Editing a minibinder against PTS sugar transporter subunit IIB

The target is PTS sugar transporter subunit IIB from Bacillales.

Target sequence: MKLLLVCSAGMSTSILVNKMQQAAAENDVTAEIHAIAESDLQQHVEGSDVVLIGPQIRYLEKNIRQTVEPFGVKCDVMDQSAFGMMRGDQILEQARQLMK

Starting binder sequence: GILEIFEEILEKMEEIAEELEEEDPEVAELLEIHIEFFSKLIDMLENASEEEYEKRKKEILGQVDVMQQVILAVEGKGLEPVEEFRELVEEANQ

Folding the sequences together gives this model.
Amino acid sequence: MKLLLVCSAGMSTSILVNKMQQAAAENDVTAEIHAIAESDLQQHVEGSDVVLIGPQIRYLEKNIRQTVEPFGVKCDVMDQSAFGMMRGDQILEQARQLMK
Amino acid sequence: GILEIFEEILEKMEEIAEELEEEDPEVAELLEIHIEFFSKLIDMLENASEEEYEKRKKEILGQVDVMQQVILAVEGKGLEPVEEFRELVEEANQ
């Protein structure tokens, strides 16, 4: 699974990505996880499976969904509680549910 | 103005994180991560062009919502700054 995390500034997500990678390893989930800025989304969306939107940029949800829709990429806003608590396992599971 | 309210929220979040260091150090660490990002968003708003201002304001309010979710995890601890934080959040949303 190729997963894009689209977040404000992109800089504060390394801990979340690390926790998601750890959860993926623990559950034998193959996941390629990238955090990117919204301005870079168009360059990366093709070939991705899931885009998760950071809660801070929820106001961009419609724009982001329109960008990813032509490529058949699944899209949702990250669970706000899971993001706040850095629950990488819950964010990874959210992405996996979108694939089902 | 709104910047003054955001700076007051920052101060209260720092107080909450400090009070939590002994009772729930893991949540305190999470708050510090979010506080650091919140501080950066305030700086970006202060330096925003008129065109970017509304975008930055929405991002800051979104970060306030994220920090509220972390605060819910410690709400039962009766921390005084949590009540002040809620009042400031209400003011910021007007």

Nothing here is measured in an assay; all structures and effects on binding are a model's predictions.

Candidate 1. The binder with E59A and D65N is predicted to underperform the starting design. On binder helix 3, Glu59 lies against target Ile57 and Tyr59, whereas the short alanine only grazes that area. Binder position 65 also loses its backbone hydrogen bond to target Gln80. Either loss could be responsible, and neither edit is kept.

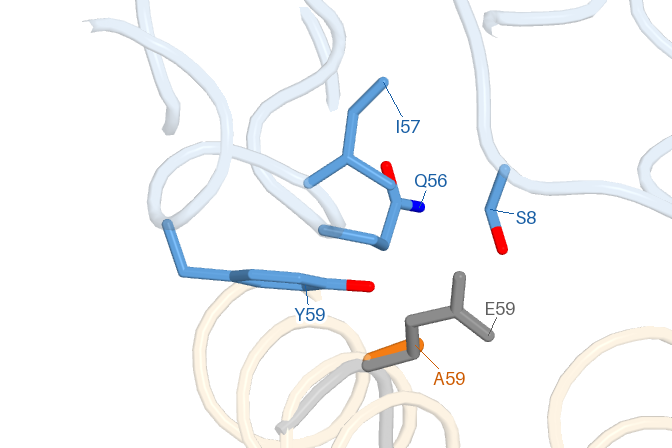
E59A beside target Gln56, Ile57 and Tyr59, with the old side chain gray, the new one orange and target residues blue. These views use one predicted model apiece and draw its polar contacts as dashes; the discussion ignores those that don't recur across predictions.

Candidate 2. According to the prediction, L41I, E59R and D65N make the binder worse at holding the target. Arginine is long, yet it does not reproduce the glutamate's fit against target Ile57 and Tyr59, so length alone seems insufficient. The bond to target Gln80 again disappears, as do contacts from binder His34 to target Phe83 and binder Lys55 to target Tyr59. The starting design stays.

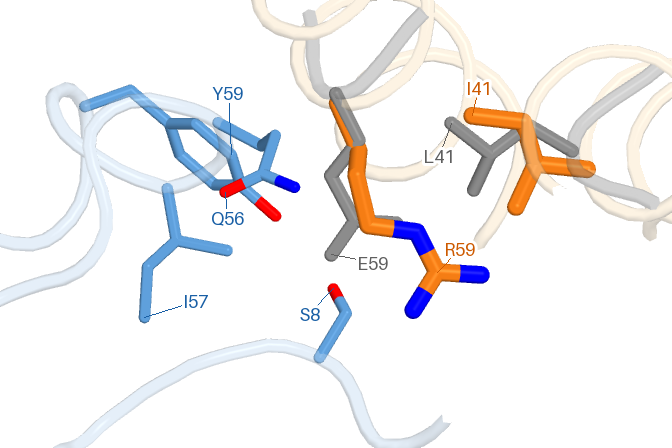
E59R and L41I with target Ser8, Gln56, Ile57 and Tyr59.

Candidate 3. Predicted binding, given H34R and Q69S, drops sharply. His34, on binder helix 2, rests against target Phe83 and Gly84 and hydrogen-bonds to the Gly84 backbone. Arginine bonds to the Phe83 backbone instead and leaves Gly84. Binder Ser69 bonds to target Gln80 but gives up Ser81. Binder Phe37, Lys55 and Glu59 also lose contacts, suggesting a wider shift in the fit. Both edits are dropped.

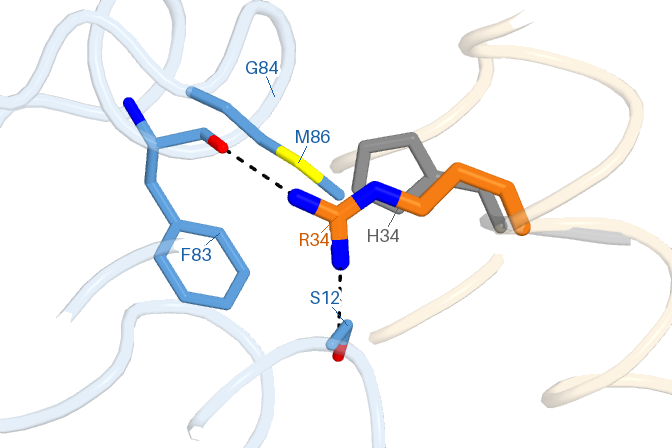
H34R with target Ser12, Phe83, Gly84 and Met86.

Candidate 4. The binder with L30F and K58F is expected to match the best design so far. Binder Phe30 keeps the leucine's contacts with target Met85 and Met86 and extends to Ile15 and Lys19, while binder Phe58 meets target Tyr59 as the lysine does. Binder Glu26 gains a salt bridge to target Lys19. The added contacts bring no clear predicted benefit, and the edits are not adopted.

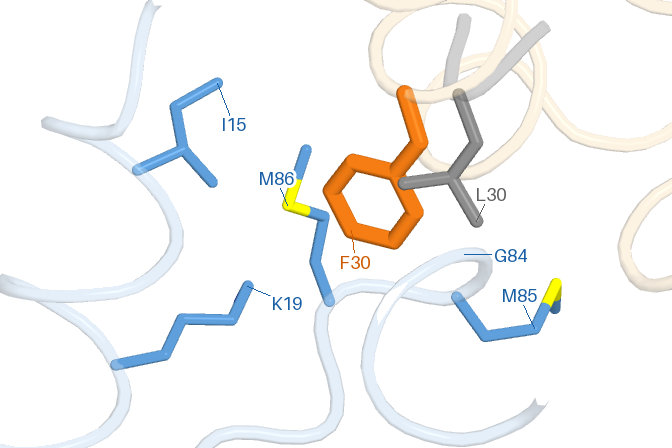
L30F with target Ile15, Lys19, Met85 and Met86.

Candidate 5. In the model, F37Y, K40L, L41A and D65L weaken the binder's hold. Binder Tyr37 keeps the ring against target Ser8 and Gln56 and adds a hydrogen bond to Ser8. Binder Leu40 and Ala41 make no lasting contact, and Leu65 loses the backbone bond to target Gln80. That loss, or poorer packing within the binder once Leu41 shrinks, may outweigh the new bond. None is kept.

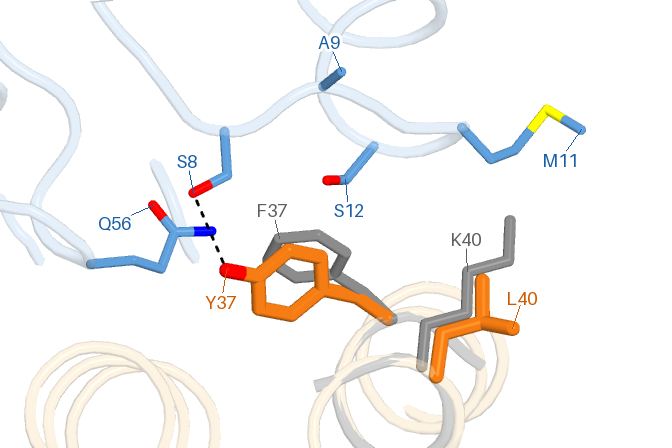
F37Y and K40L with target Ser8, Met11, Ser12 and Gln56.

Candidate 6. Given L30N and K58R, computed binding falls. Binder Asn30 hydrogen-bonds to target Lys19 and the Met85 backbone, but gives up the leucine's nonpolar contact with Met85. Binder Arg58 stays against target Tyr59. Burying a polar group means stripping away its water, a cost the new bonds may not repay. The edits are set aside.

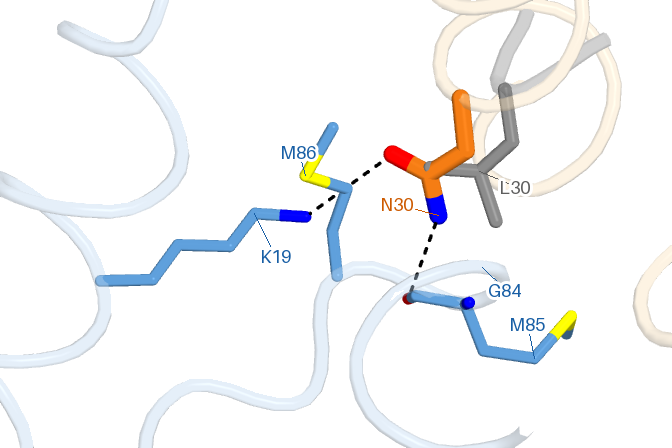
L30N with target Lys19, Met85 and Met86.

Candidate 7. The binder with L30H and F37L is predicted to fall short of the best design so far, still the starting one. Binder His30 touches target Met85 and Met86 and bonds to Lys19 and the Met85 backbone. Binder Leu37 keeps target Ser8 but trades Gln56 for Gly10 and Met11. Polarity beside the methionines may again be costly, though the two effects cannot be separated. Neither edit is retained.

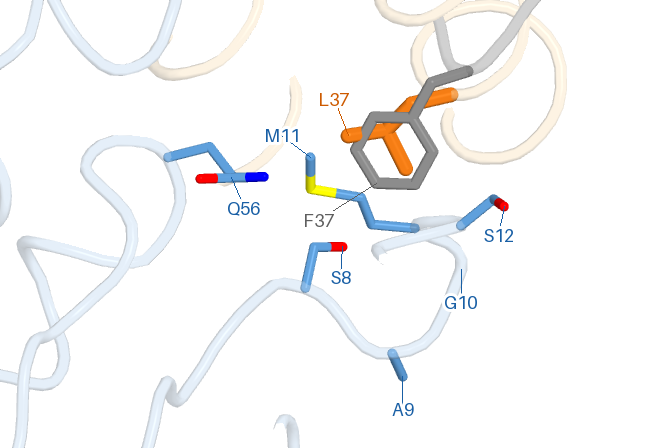
F37L with target Ser8, Gly10, Met11 and Gln56.

Candidate 8. According to the prediction, E59D, Q63L and V66Q make the binder far worse at holding the target. The model cannot place it reliably, so its new contacts are unknown. Leucine cannot form the side-chain hydrogen bond from binder Gln63 to target Gln56, and glutamine puts a polar group where binder Val66 meets target Pro55 and Phe83. Both are plausible causes, as is shortening binder Glu59. All three edits are discarded.

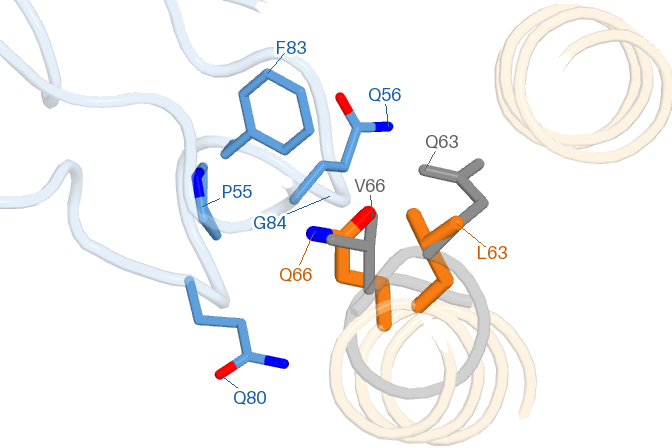
V66Q and Q63L with target Pro55, Gln56 and Phe83.

Candidate 9. Modelled binding, given F37D and E59T, rises. Where binder Phe37 leans on target Ser8 and Gln56, aspartate sits against Gly10 and Met11, hydrogen-bonding to the Met11 and Ser12 backbone and the Ser12 side chain. Here a target loop enters a helix, whose free backbone NH groups should suit a carboxylate. Binder Thr59 bonds to target Tyr59, and binder Ile33 gains target Met11, Ser12 and Met86. Neither edit is tested alone, and both are carried forward.

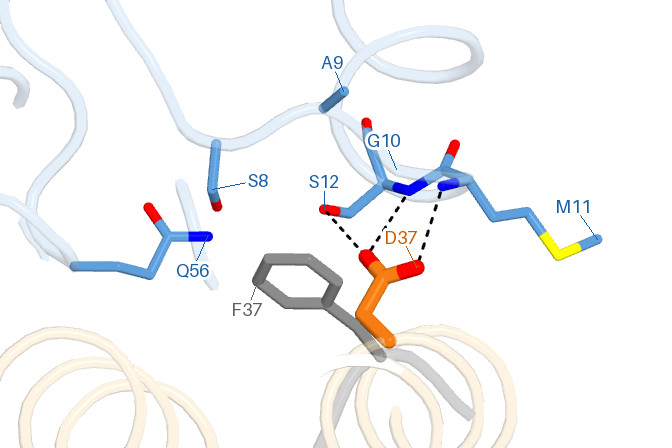
F37D with target Ser8, Gly10, Met11, Ser12 and Gln56.

Candidate 10. The binder with I33M, H34V, D37F and V66N is predicted to trail the best design so far by a wide margin. No dependable bound structure emerges. The edits remove the binder side chains that bond to target Gly84, Met11 and Ser12, alter the well-seated Ile33, and make position 66 polar. The cause could be any of these, and none is kept.

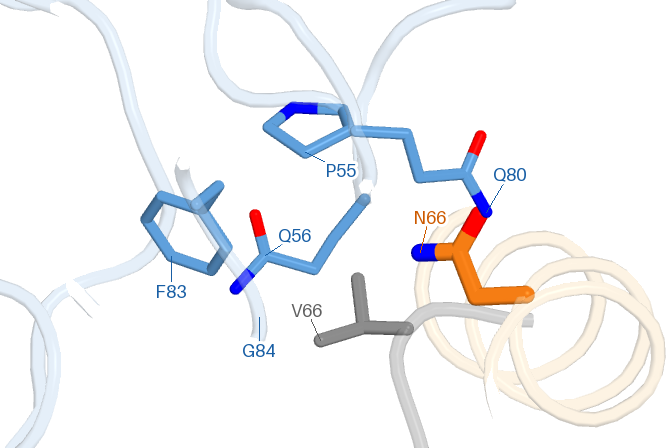
V66N, overlaid on the earlier design's pose, with target Pro55, Gln56 and Phe83.

Candidate 11. In the prediction, L30I, E36A, Q69V and A73V make the binder better at holding the target. Binder Ile30 keeps target Met85 but releases Met86, binder Val73 stays on Met85, and binder Val69 takes over the glutamine's contacts with target Gln80 and Ser81. Binder position 36 still only brushes target Met11. Elsewhere, binder Lys55 gains target Leu60 and binder Val70 loses target Gly84. A snugger nonpolar fit around Met85 is possible, but the contacts do not clearly explain the gain. All four edits go forward.

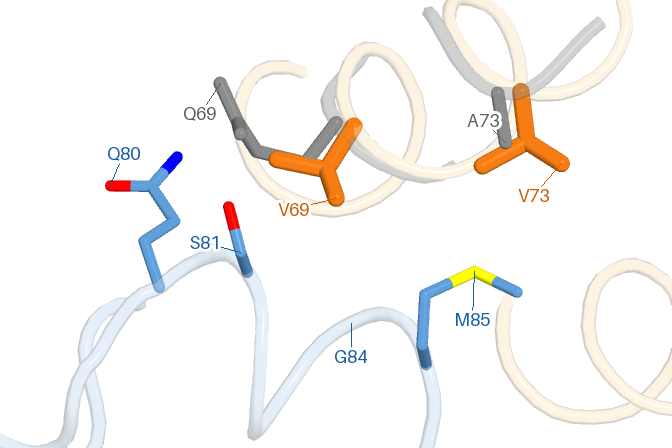
Q69V and A73V with target Gln80, Ser81, Gly84 and Met85.

Candidate 12. With K58E, T59I, D65T and V66D, predicted binding drops steeply. Binder Asp66 bonds to target Gln56 and keeps Phe83 but leaves Pro55, and its charge is probably costly on this nonpolar patch. Binder Ile59 cannot make the threonine's bond to target Tyr59, and binder Thr65 loses the bond to target Gln80. Binder Lys55 also lets go of target Tyr59 and Glu38. The set is rejected.

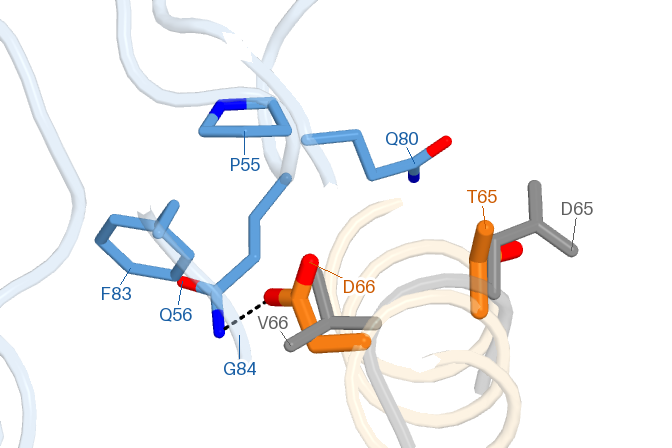
V66D and D65T with target Pro55, Gln56, Gln80 and Phe83.

Candidate 13. The binder with E23K and V82I is modelled as level with the best design so far. These positions, on binder helices 1 and 4, have no persistent contact with the target before or after, which probably explains the tolerance. Binder Val27 gains contact with target Met85 to no evident effect. The edits are not taken up.

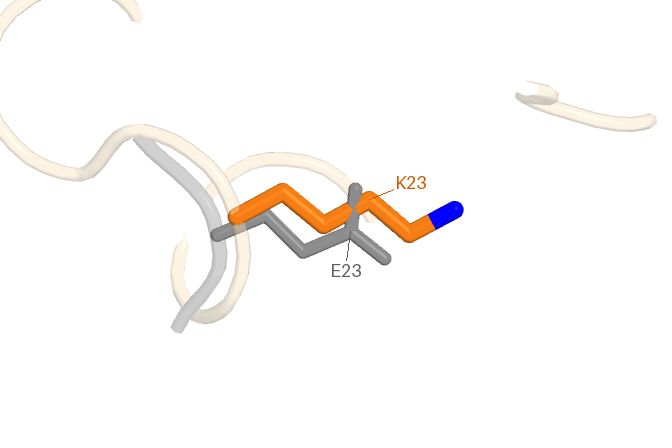
E23K, with no target residue near enough to draw.

Candidate 14. According to the model, V27T and E83K make the binder no better or worse at holding the target. Binder position 27 only skims target Met85, whether as valine or as the similarly shaped threonine. The charge reversal at binder position 83 lies outside the interface. The best design so far is unchanged.

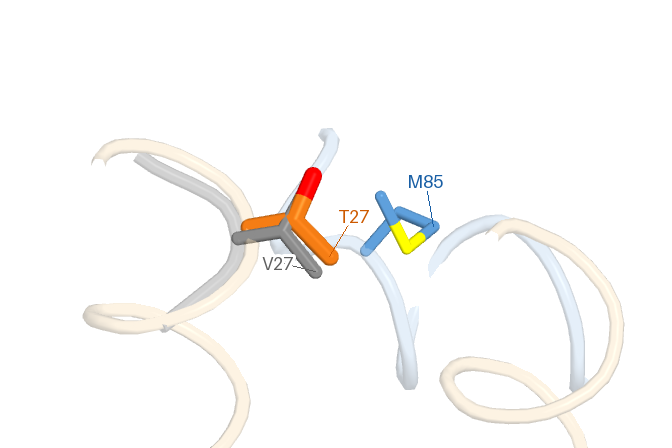
V27T with target Met85.

Candidate 15. Computed binding, given V69S, K77Y and Q94N, rises. Binder Ser69 touches target Gln80 and Ser81 more lightly than valine does, and binder Tyr77 and Asn94 do not engage the target. Binder Val27 settles against target Met85 and binder Val70 regains target Gly84, while binder Lys55 leaves target Leu60. These small shifts give no firm explanation. Serine's acceptance here does suggest that H34R is the larger problem in candidate 3, although the background differs. All three edits are kept.

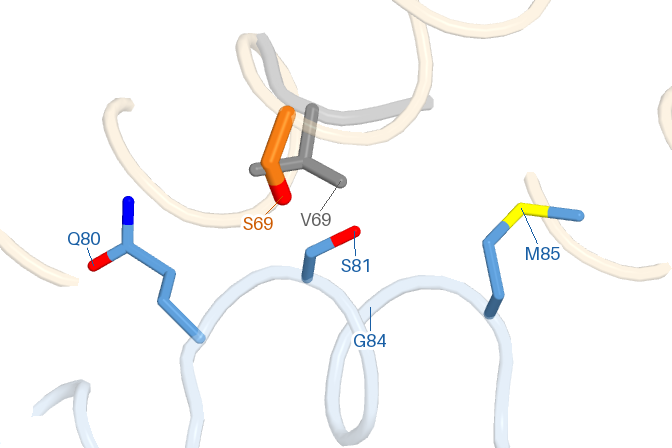
V69S with target Gln80, Ser81, Gly84 and Met85.

Candidate 16. The binder with I30F, T59V and V70I is expected to underperform the best design so far. Binder Phe30 adds target Met86 and binder Ile70 keeps target Gly84 and Met85, but binder Val73 loses Met85, perhaps through crowding. Binder Val59 has threonine's shape without its hydroxyl, so the bond to target Tyr59 goes, along with the one from the binder's Lys55 backbone. The edits are dropped.

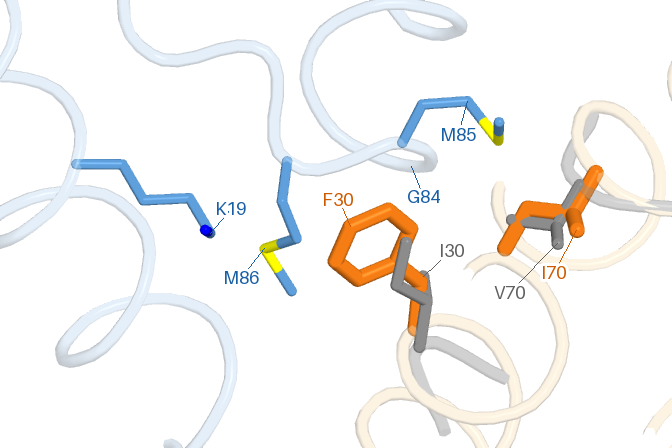
I30F and V70I with target Lys19, Gly84, Met85 and Met86.

Candidate 17. In the prediction, D37L, K55L and D65E loosen the binder's hold. Binder Leu55 and Glu65 preserve their backbone bonds to target Tyr59 and Gln80, respectively. Binder Leu37 still touches target Met11 but cannot make the aspartate's hydrogen bonds, and binder Ile33 and His34 both lose target Met86. This points to D37L as the likeliest cause without isolating it. None is retained.

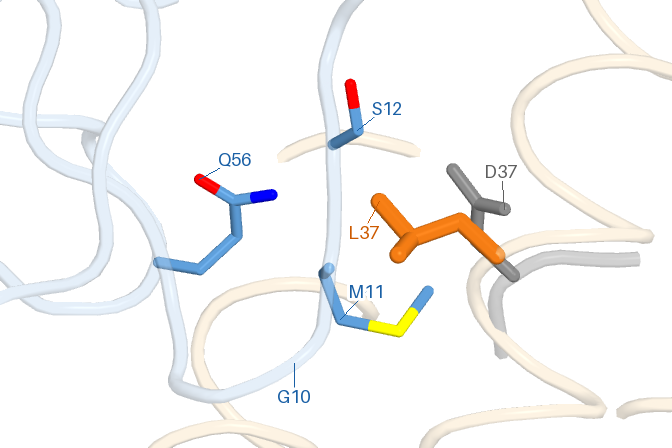
D37L with target Gly10, Met11 and Ser12.

Candidate 18. Given I30F, I33V, D65N and V66K, modelled binding falls a long way. The binder's placement is too uncertain to read contacts from. Lysine brings charge and length to the spot facing target Pro55 and Phe83, consistent with the large losses that accompany other polar residues there. Trimming binder Ile33 may also weaken its fit against target Met11, Ser12, Ile15 and Met86. The edits are discarded.

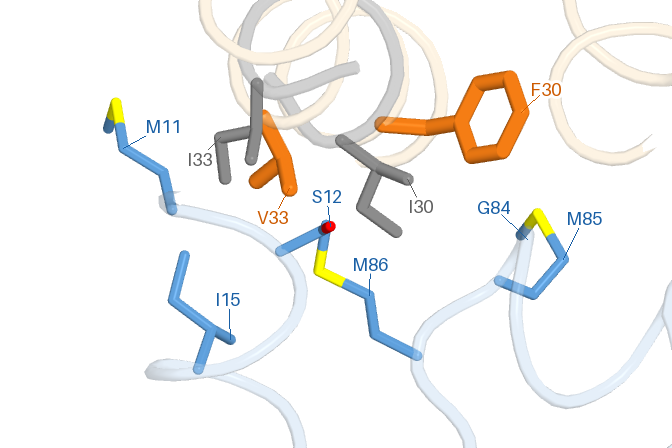
I30F and I33V, overlaid on the earlier design's pose, with target Met11, Ile15, Met85 and Met86.

Candidate 19. The binder with H34Y, D37K and V70E is predicted to do far worse than the best design so far. The model finds no trustworthy arrangement, so only the old contacts offer clues. Lysine cannot accept hydrogen bonds from the target's Met11 and Ser12 backbone, tyrosine may be too large for the histidine's place by target Gly84, and glutamate puts charge beside target Met85. None is adopted.

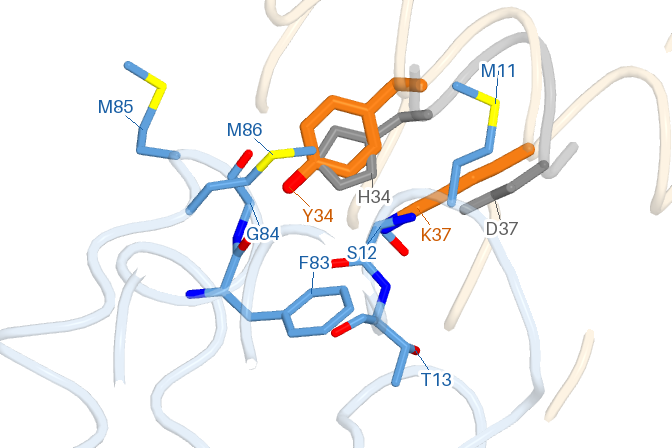
H34Y and D37K, overlaid on the earlier design's pose, with target Met11, Ser12, Phe83 and Gly84.

The best design overall is candidate 15, which differs from the start by L30I, E36A, F37D, E59T, Q69S, A73V, K77Y and Q94N. It is predicted to bind far better than the starting design, and its interface is modelled with confidence.

Final binder sequence: GILEIFEEILEKMEEIAEELEEEDPEVAEILEIHIADFSKLIDMLENASEEEYEKRKKTILGQVDVMQSVILVVEGYGLEPVEEFRELVEEANN

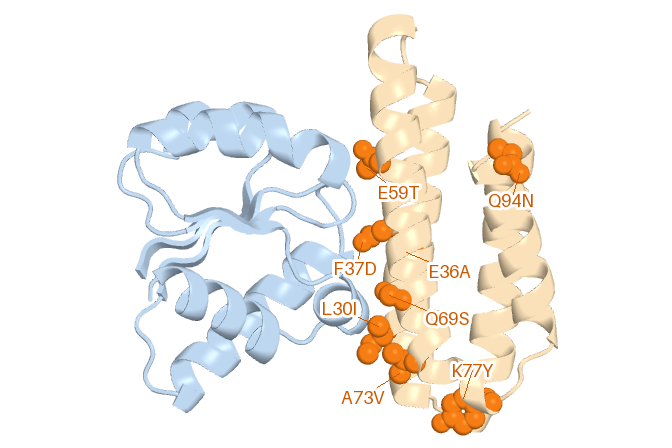
The whole final complex, with the target pale blue, the binder pale orange and side chains that differ from the start as orange spheres.

The predictions favor a binder whose helices 2 and 3 combine well-placed hydrogen bonds with compact nonpolar side chains, though each preference is inferred from edits made in groups. On helix 2, they favor aspartate at 37 for the target backbone at Met11 and Ser12, histidine at 34 for the target Gly84 backbone, and isoleucine at 33 to span target Met11, Ser12, Ile15 and Met86. On helix 3, they favor threonine at 59 to bond with target Tyr59, and valine at 66 against target Pro55 and Phe83. Binder Val27, Ile30, Val70 and Val73 give target Met85 a nonpolar surround.

The favored design also retains binder Lys55 and Lys58 against target Tyr59, binder Gln63 bonded to target Gln56, and binder Asp65, whose backbone bonds to target Gln80. The predictions argue most consistently against polar or charged residues at binder position 66, since every candidate with one does far worse. They also discourage replacing binder His34 or Asp37, removing the hydroxyl at 59, and putting polar groups at 30 or 70. Added contacts alone do not ensure better predicted binding, and hydrogen bonds gained at the expense of nonpolar fit around target Pro55 or Met85 appear to be a poor trade.